The target is a RelE/StbE family toxin from a Paraburkholderia addiction module. Its binding site consists mainly of one helix and neighboring loops, where several arginines surround a hydrophobic patch.

Target sequence: MKVEWSPLALADREAIFDFSETRSPRVAIVRDEYISATVRRLRLFPEIGRHGRVAGTRELVVRGAPFIVAYRLEDQTITVLRVLHCSRRWPGAID

Starting antibody Fv: VH: QITLKESGPTLVKPTQTLTLTCTFSGFSLSTDGVAISWIRQPPGKALEWLALIYGDGFKANNPSLKSRLTVTKDTSKNQVVLTMTNMDPVDTATYYCARSYFIAGFDYWGQGTLVTVSS VL: DIQMTQSPSSLSTSVGDRVTITCRASQGIVISVAWYQQKPGKAPKLLIYEADILQSGVASRFSGSGSGTDFTFTISSLQPEDVATYFCQQLLESPLTFGQGTKLEIK

Predicted starting complex, target first:
């Protein structure tokens, strides 16, 4: 599977890093590594995420951090759509 | 009860094609998040992952063997088939099929079948 | 390819002892590791996945820890039925790869 990151997902990842870094640079690095590894596993395990709230998407919890990866699986490509905090309201743009 | 069982020839000659069938019960390959992998273990050696397949047809082969391996499925029969071309004595191993279900890990395995490649 | 190197290759210890087996990945795999038990003539059995999550139905004396490249598998108090070979496996990327195994025996 090929993995692509949407502009919104990259912005989400950067925002998470920046916020976490204000509290601890080590926490920021660890959380980003967990997000990255969660997405990398999708290359062999594209169906590990359950069907998401938005039709045509899947969701996978980032273990060890309070985030969810929302992605689309289409043909040979995984598109990471968003990286969202578990407690945040879902963005209307995905609706 | 979840079970998997490997079947096929136990003796093949060098250059022949090996075909193994994994027959499973207690779950369906059409179930979301289910994959079947083939793994082999030469006598006294480490396990080697060969291939995986999902019910929607996504599949991947070990790059070192990809030209020799074909994995196919028959969802209605609860079967996955491994075909491996140009067998050689170094391919002598116990061949397993195993399931993964929403986790990165193989939670159920078949009993394995020893395939000996010899003249 | 990501190589998984186990240590030790064999271990002999007494019932009731704490057993520690380590696995080193040649590259960072964060927590993408599983541990298996294999008894002679049998298929592997999944014990631990994602470095430290105990598989359902597995005894609580088994545990795992680690992240990055260094991972540890522990049996808190060795039982006679734990005589087996133990393997780590990385599940981050293709090809999925296994450690060479650690043979555990009782003195």
């Amino acid at each position: 599977m090929k993995v692509e990151w949407s502009p919104l997902a990259l912005a989400d990842r950067e925002a998470i890093f920046d916020f976490s870094e204000t509290r601890s640079p080590r926490v920021a690095i660890v959380r980003d590594e967990y997000i990255s590894a969660t997405v990398r596993r999708l290359r062999l395990f594209p169906e590990i995420g359950r069907h998401g709230r938005v039709a045509g998407t899947r969701e996978l919890v980032v273990r060890g951090a309070p985030f969810i990866v929302a992605y689309r699986l289409e043909d040979q490509t995984i598109t990471v759509l968003r990286v969202l905090h578990c407690s945040r309201r879902w963005p209307g743009a995905i609706d | 009860q979840i079970t998997l069982k490997e079947s096929g020839p136990t003796l093949v000659k060098p250059t022949q094609t090996l075909t193994l069938t994994c027959t499973f019960s207690g779950f369906s390959l059409s179930t979301d998040g289910v994959a079947i992998s083939w793994i082999r273990q030469p006598p006294g050696k480490a396990l080697e992952w060969l291939a995986l397949i999902y019910g929607d047809g996504f599949k991947a082969n070990n790059p070192s063997l990809k030209s020799r391996l074909t994995v196919t499925k028959d969802t209605s029969k609860n079967q996955v088939v491994l075909t491996m071309t140009n067998m050689d004595p170094v391919d002598t191993a116990t061949y397993y099929c195993a399931r993964s279900y929403f986790i990165a890990g193989f939670d159920y395995w078949g009993q394995g079948t020893l395939v000996t490649v010899s003249s | 390819d990501i190589q998984m190197t186990q240590s030790p290759s064999s271990l002999s210890t007494s019932v009731g002892d704490r057993v520690t087996i380590t696995c080193r990945a040649s590259q960072g795999i964060v927590i993408s590791v599983a541990w298996y038990q294999q008894k002679p003539g049998k298929a592997p059995k999944l014990l631990i996945y994602e470095a430290d999550i105990l598989q359902s139905g597995v005894a609580s004396r088994f545990s795992g820890s680690g992240s990055g490249t260094d991972f540890t598998f522990t049996i808190s108090s060795l039982q006679p039925e734990d005589v087996a070979t133990y393997f780590c496996q990385q599940l981050l990327e293709s090809p999925l790869t296994f450690g060479q195994g650690t043979k555990l025996e009782i003195k």

All structures here were computed rather than measured, and every verdict on binding is a prediction drawn from scoring a modeled interface. The prefixes H: and L: mark the antibody's heavy and light chains, unprefixed residues belong to the target, and numbering is sequential along each chain. Each trial edited the best design so far, called the incumbent.

## Trial 1: L:Glu93→Arg

L:Glu93→Arg, in CDR-L3, scored far below the starting design. The glutamate had formed a salt bridge with Arg40, whereas the variant could not be placed reliably on the target. Reversing the charge probably turned an attraction into a repulsion between two arginines.

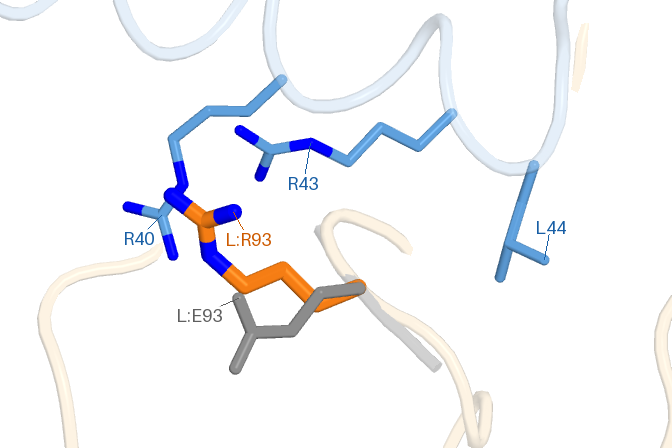
L:Glu93→Arg is overlaid on the earlier pose, with the old side chain gray, the new one orange, and the target's Arg40, Arg43 and Leu44 blue. Throughout, dashed lines are the polar contacts of just the one model drawn; the text follows the consensus of the predictions, so the two can differ.

## Trial 2: H:Ile103→Trp

H:Ile103→Trp, in CDR-H3, was computed to be strongly unfavorable. The isoleucine had only grazed Ile48, and the tryptophan variant yielded no dependable complex. Sparse contact need not mean spare room, and the bulky indole may simply not have fitted.

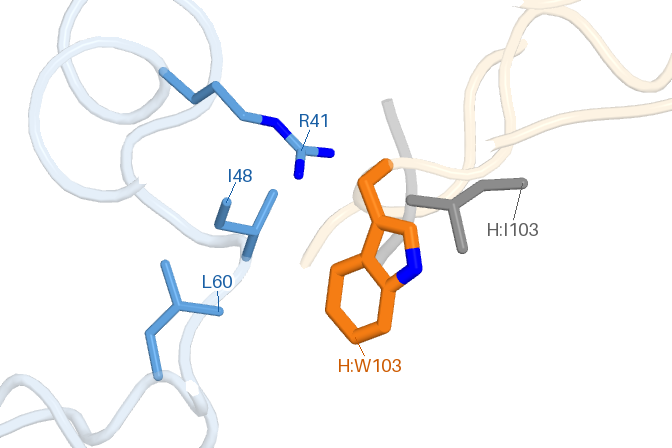
H:Ile103→Trp is shown with Arg41, Ile48 and Leu60.

## Trial 3: H:Tyr54→Met and L:Glu93→Phe

Pairing H:Tyr54→Met in CDR-H2 with L:Glu93→Phe was far inferior by the score. The tyrosine had lain against Phe45, Pro46 and Glu47, and the glutamate had paired with Arg40. The variant's binding geometry was uncertain. Losing the flat ring, the negative charge or both could have been responsible.

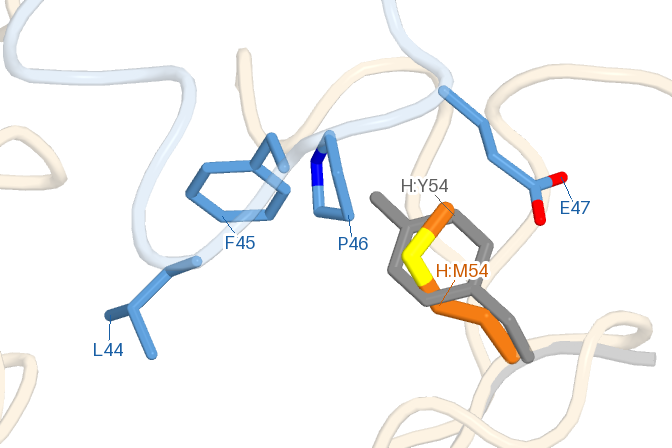
H:Tyr54→Met is overlaid on the earlier pose beside Leu44, Phe45, Pro46 and Glu47.

## Trial 4: L:Ser32→Lys

With L:Ser32→Lys in CDR-L1, the design scored far below the incumbent. The small serine had sat just within reach of Arg41. No trustworthy pose emerged for the variant, but a long, positive side chain there would plausibly both crowd and repel that arginine.

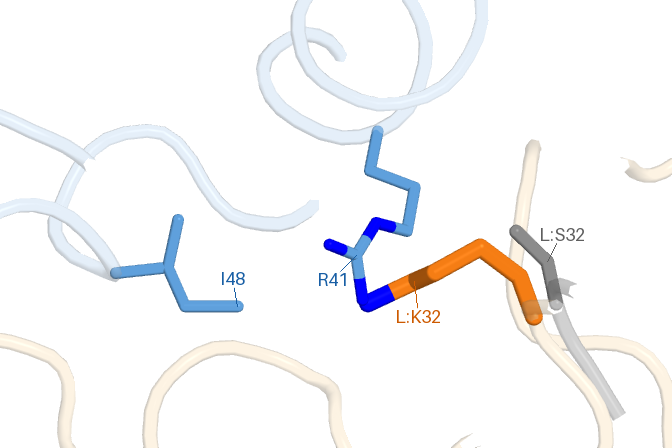
L:Ser32→Lys is overlaid on the earlier pose near Arg41 and Ile48.

## Trial 5: L:Glu93→Ser

L:Glu93→Ser was computed to be highly unfavorable, leaving the starting design as the incumbent. Serine could not supply the salt bridge to Arg40, and the model of the complex became unreliable. Because this edit added neither bulk nor positive charge, it suggested that the acidic group itself mattered.

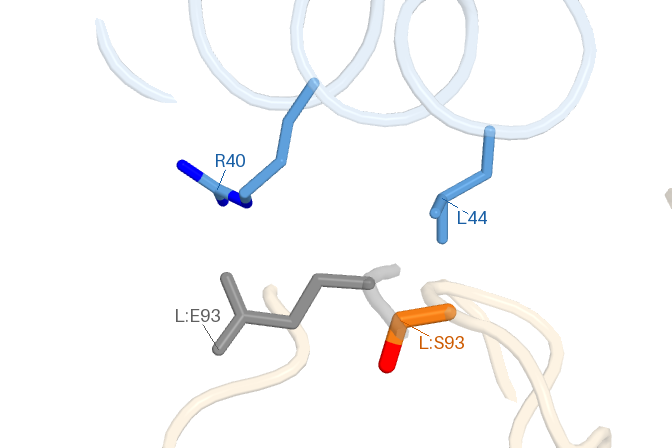
L:Glu93→Ser is shown with Arg40 and Leu44.

## Trial 6: H:Leu52→His

H:Leu52→His, in CDR-H2, scored above the incumbent and was carried forward. Leucine had simply rested against Leu44. Histidine kept that contact, reached Phe45 and hydrogen-bonded to the Leu44 backbone. A ring with polar atoms likely suited this spot because even hydrophobic residues expose polar main-chain groups.

Elsewhere, H:Ile103 and L:Leu91 gained backbone hydrogen bonds to Arg41, while H:Phe58 left Leu44 and L:Glu50 lost its salt bridge to Arg63. The benefit may therefore not have been purely local.

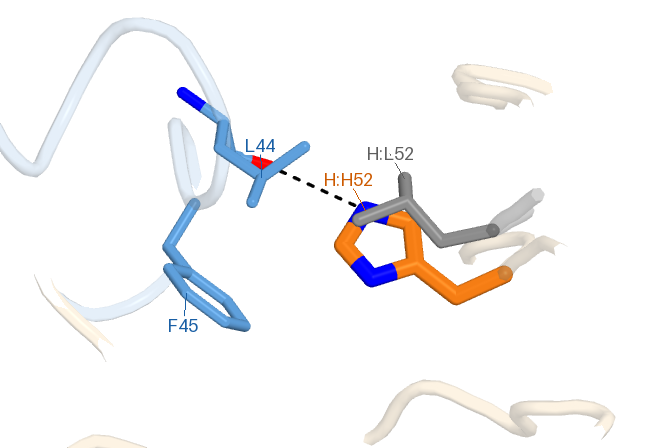
H:Leu52→His is shown with Leu44 and Phe45.

## Trial 7: L:Glu50→Ser

The CDR-L2 edit L:Glu50→Ser was much inferior to the new incumbent by the score. Glutamate had made a salt bridge with Arg41 and a backbone hydrogen bond with Arg63, whereas serine merely brushed Arg41. The bonds from H:Ile103 and L:Leu91 to Arg41 also disappeared, suggesting that the glutamate had held this arginine in position for its other partners. New heavy-chain contacts elsewhere did not compensate.

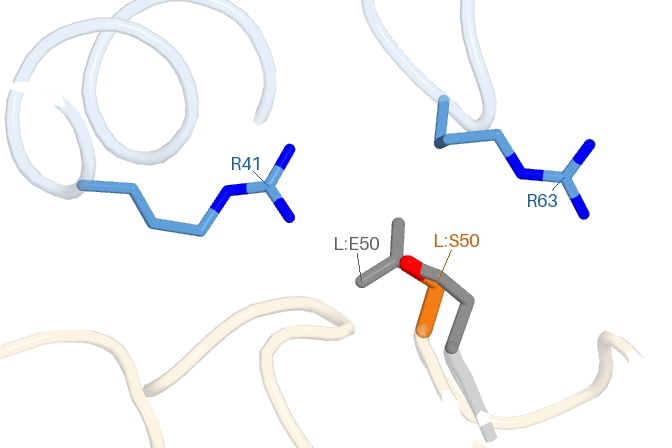
L:Glu50→Ser is shown with Arg41 and Arg63.

## Trial 8: H:Phe58→Asn and L:Val30→Lys

Together, H:Phe58→Asn in CDR-H2 and L:Val30→Lys in CDR-L1 scored far below the incumbent. The phenylalanine had covered Met1 and Pro46, and the valine had met Tyr34 and Ala37. Both edits put polar groups where nonpolar side chains had packed. Without a credible pose or separate tests, neither could be singled out as the cause.

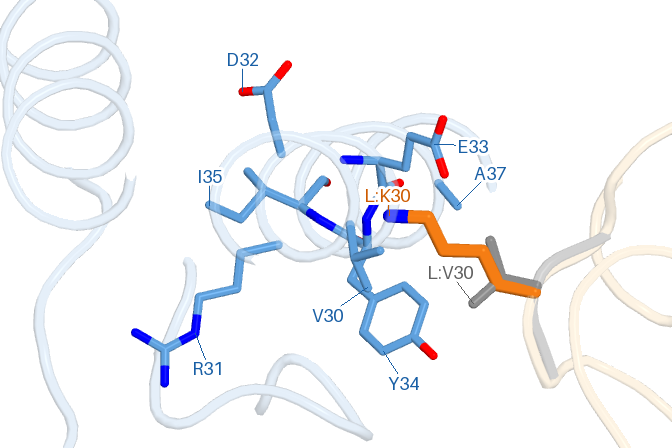
L:Val30→Lys is overlaid on the earlier pose near target residues including Glu33, Tyr34 and Ala37.

## Trial 9: H:Asp56→Ser and L:Val30→Ala

The combination of H:Asp56→Ser in CDR-H2 and L:Val30→Ala was computed to be favorable, and both edits joined the incumbent. The aspartate had held its negative charge close to that of Glu47, and the neutral serine offered a hydrogen bond instead. Alanine kept the valine's contact with Tyr34 but gave up Ala37. Relief of charge repulsion is a plausible explanation, although the trial did not separate the two contributions.

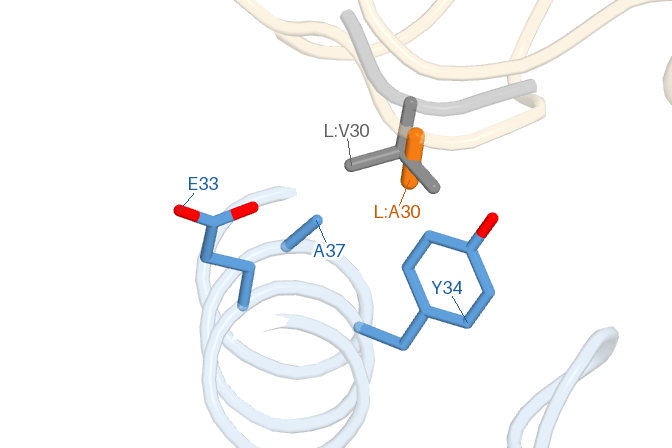
L:Val30→Ala is shown with Glu33, Tyr34 and Ala37.

## Trial 10: L:Ile31→Leu and L:Leu91→Gly

The variant with L:Ile31→Leu in CDR-L1 and L:Leu91→Gly in CDR-L3 was superior by the score and became the incumbent. L:Leu31 retained the contact with Arg63 and added Tyr34. L:Gly91 lost the backbone hydrogen bond to Arg41 and most of the contact with Phe45.

Around them, H:Ala104 settled against Arg41 and Phe45, and L:Ser32 gained a hydrogen bond to Arg41 as H:Ile103 lost its own. Removing a side chain may have let its neighbors fit more closely, but the gain belongs to the pair of edits.

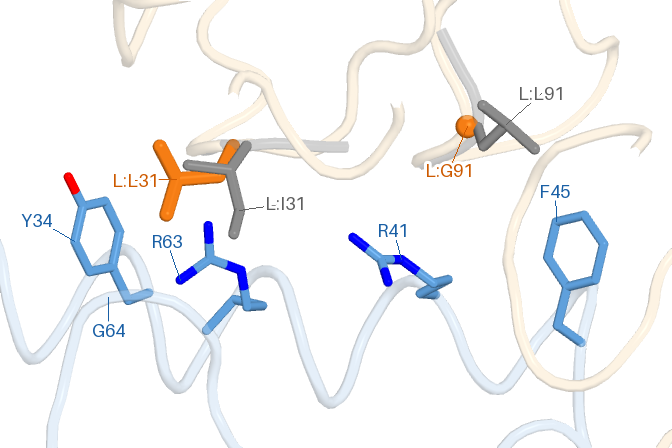
L:Ile31→Leu and L:Leu91→Gly are shown with Tyr34, Arg41, Phe45, Arg63 and Gly64.

## Trial 11: L:Ile53→Gln and L:Ser94→Tyr

L:Ile53→Gln in CDR-L2, combined with L:Ser94→Tyr in CDR-L3, scored below the incumbent. Glutamine lay against Arg63 as isoleucine had, and tyrosine met Leu44 as serine had. These largely unchanged contacts did not explain the decline.

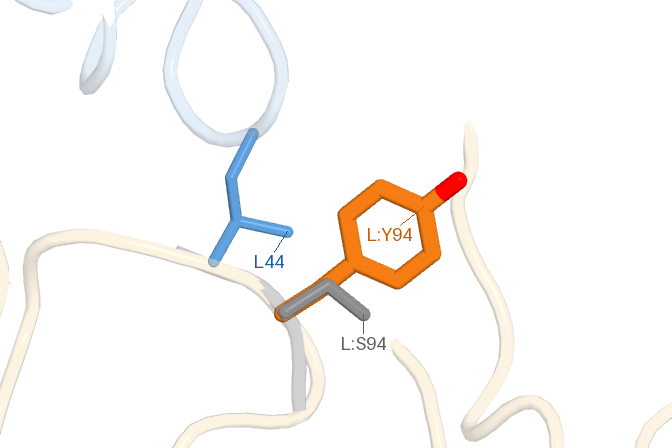
L:Ser94→Tyr is shown with Leu44.

## Trial 12: L:Leu92→Glu and L:Ser94→Leu

The CDR-L3 edits L:Leu92→Glu and L:Ser94→Leu were jointly computed to be very unfavorable. L:Leu92 had packed against Ala37 and Arg40, and the glutamate kept Ala37 while forming a salt bridge with Arg40. L:Leu94 stayed on Leu44, but H:Ala104 parted from Arg41 and L:Leu31 from Tyr34.

With L:Glu93 already serving Arg40, a second acid may not have repaid the cost of shedding its water. Extra bulk at L:94 could also have contributed.

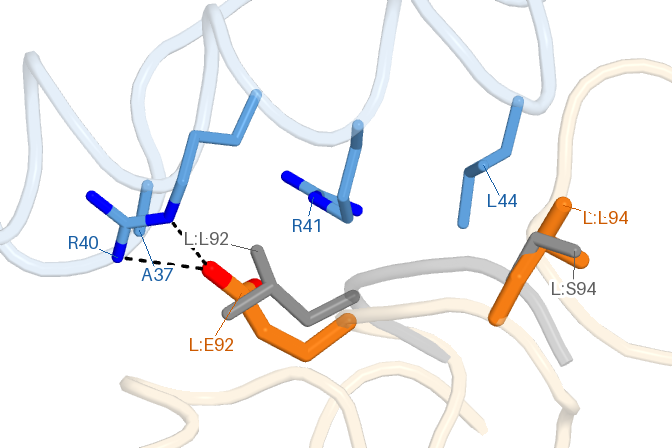
L:Leu92→Glu and L:Ser94→Leu are shown with Ala37, Arg40, Arg41 and Leu44.

## Trial 13: L:Ala30→Trp and L:Leu92→Trp

Introducing L:Ala30→Trp and L:Leu92→Trp gave a design inferior by the score. L:Trp30 spread beyond Tyr34 onto Ala37, Thr38, Arg41 and Arg63, and L:Trp92 added Arg41 to Ala37 and Arg40. However, H:Trp49 lost Leu44, H:Ala104 lost Arg41 and L:Leu31 lost Tyr34. The large rings seem to have won their contacts at the expense of the existing fit.

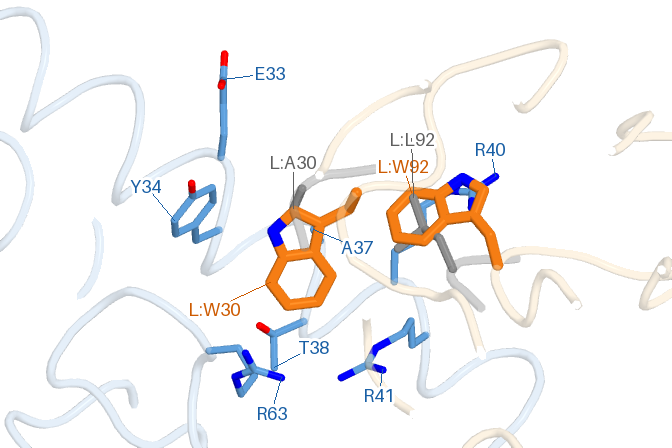
L:Ala30→Trp and L:Leu92→Trp are shown with residues including Tyr34, Ala37, Arg40, Arg41 and Arg63.

## Trial 14: H:Phe102→Tyr and H:Gly105→Ala

H:Phe102→Tyr with H:Gly105→Ala, both in CDR-H3, scored about level with the incumbent, which was retained. Tyrosine lay against Ile48 and Arg50 just as phenylalanine had, and neither residue at H:105 made lasting contact with the target. The added hydroxyl and methyl groups appeared to be tolerated without net benefit.

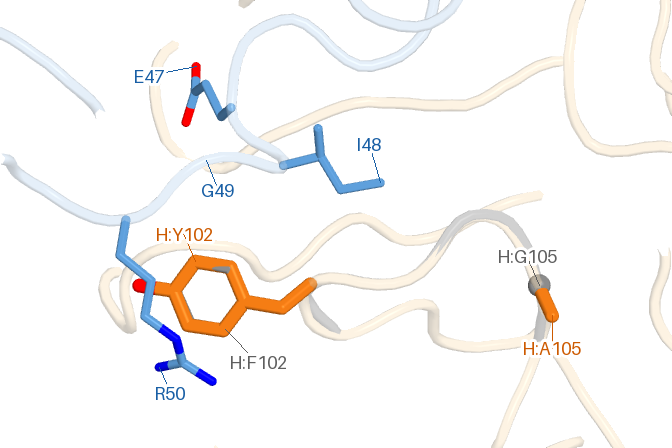
H:Phe102→Tyr and H:Gly105→Ala are shown with Glu47, Ile48, Gly49 and Arg50.

## Trial 15: H:His52→Tyr and L:Glu93→Ser

H:His52→Tyr together with L:Glu93→Ser scored below the incumbent. Tyrosine reproduced histidine's hydrogen bond to the Leu44 backbone and its packing with Leu44 and Phe45. Serine left only glancing contacts in place of the Arg40 salt bridge, and H:Trp49 and L:Ser94 both slipped off Leu44. The decline was consistent with the other replacements of L:Glu93, though milder, and the tyrosine's own effect remained unresolved.

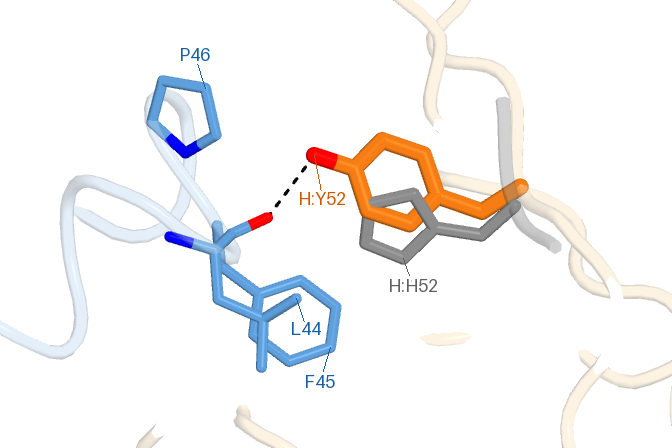
H:His52→Tyr is shown with Leu44, Phe45 and Pro46.

## The final design and what the predictions favor

The best design overall came from trial 10 and scored far above the start. It carried H:Leu52→His, H:Asp56→Ser, L:Val30→Ala, L:Ile31→Leu and L:Leu91→Gly.

Final sequence: VH: QITLKESGPTLVKPTQTLTLTCTFSGFSLSTDGVAISWIRQPPGKALEWLAHIYGSGFKANNPSLKSRLTVTKDTSKNQVVLTMTNMDPVDTATYYCARSYFIAGFDYWGQGTLVTVSS VL: DIQMTQSPSSLSTSVGDRVTITCRASQGIALSVAWYQQKPGKAPKLLIYEADILQSGVASRFSGSGSGTDFTFTISSLQPEDVATYFCQQGLESPLTFGQGTKLEIK

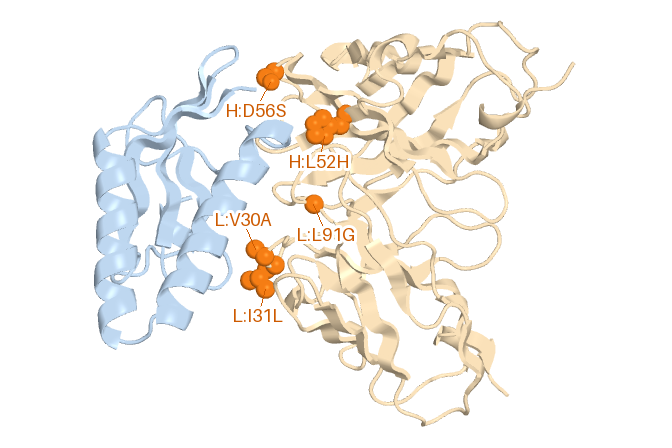
The final complex is shown with the target pale blue, the antibody pale orange and the side chains that differ from the start as orange spheres.

The predictions favor acidic partners for the target's arginines, most clearly L:Glu93 for Arg40 and L:Glu50 for Arg41. At the Leu44 and Phe45 patch, they favor a residue that both packs and hydrogen-bonds, as H:His52 did. The aromatic H:Tyr54, H:Phe58 and H:Phe102 covered the adjoining surface, although their individual importance was not isolated.

On the evidence of paired edits, the predictions also favor a neutral hydrogen-bonding residue at H:56 beside Glu47, small residues at L:30 and L:91, leucines at L:31 and L:92, and serine at L:94. They weigh against removing either key glutamate, placing positive charge beside Arg40 or Arg41, and adding tryptophan at H:103 or at L:30 and L:92 together.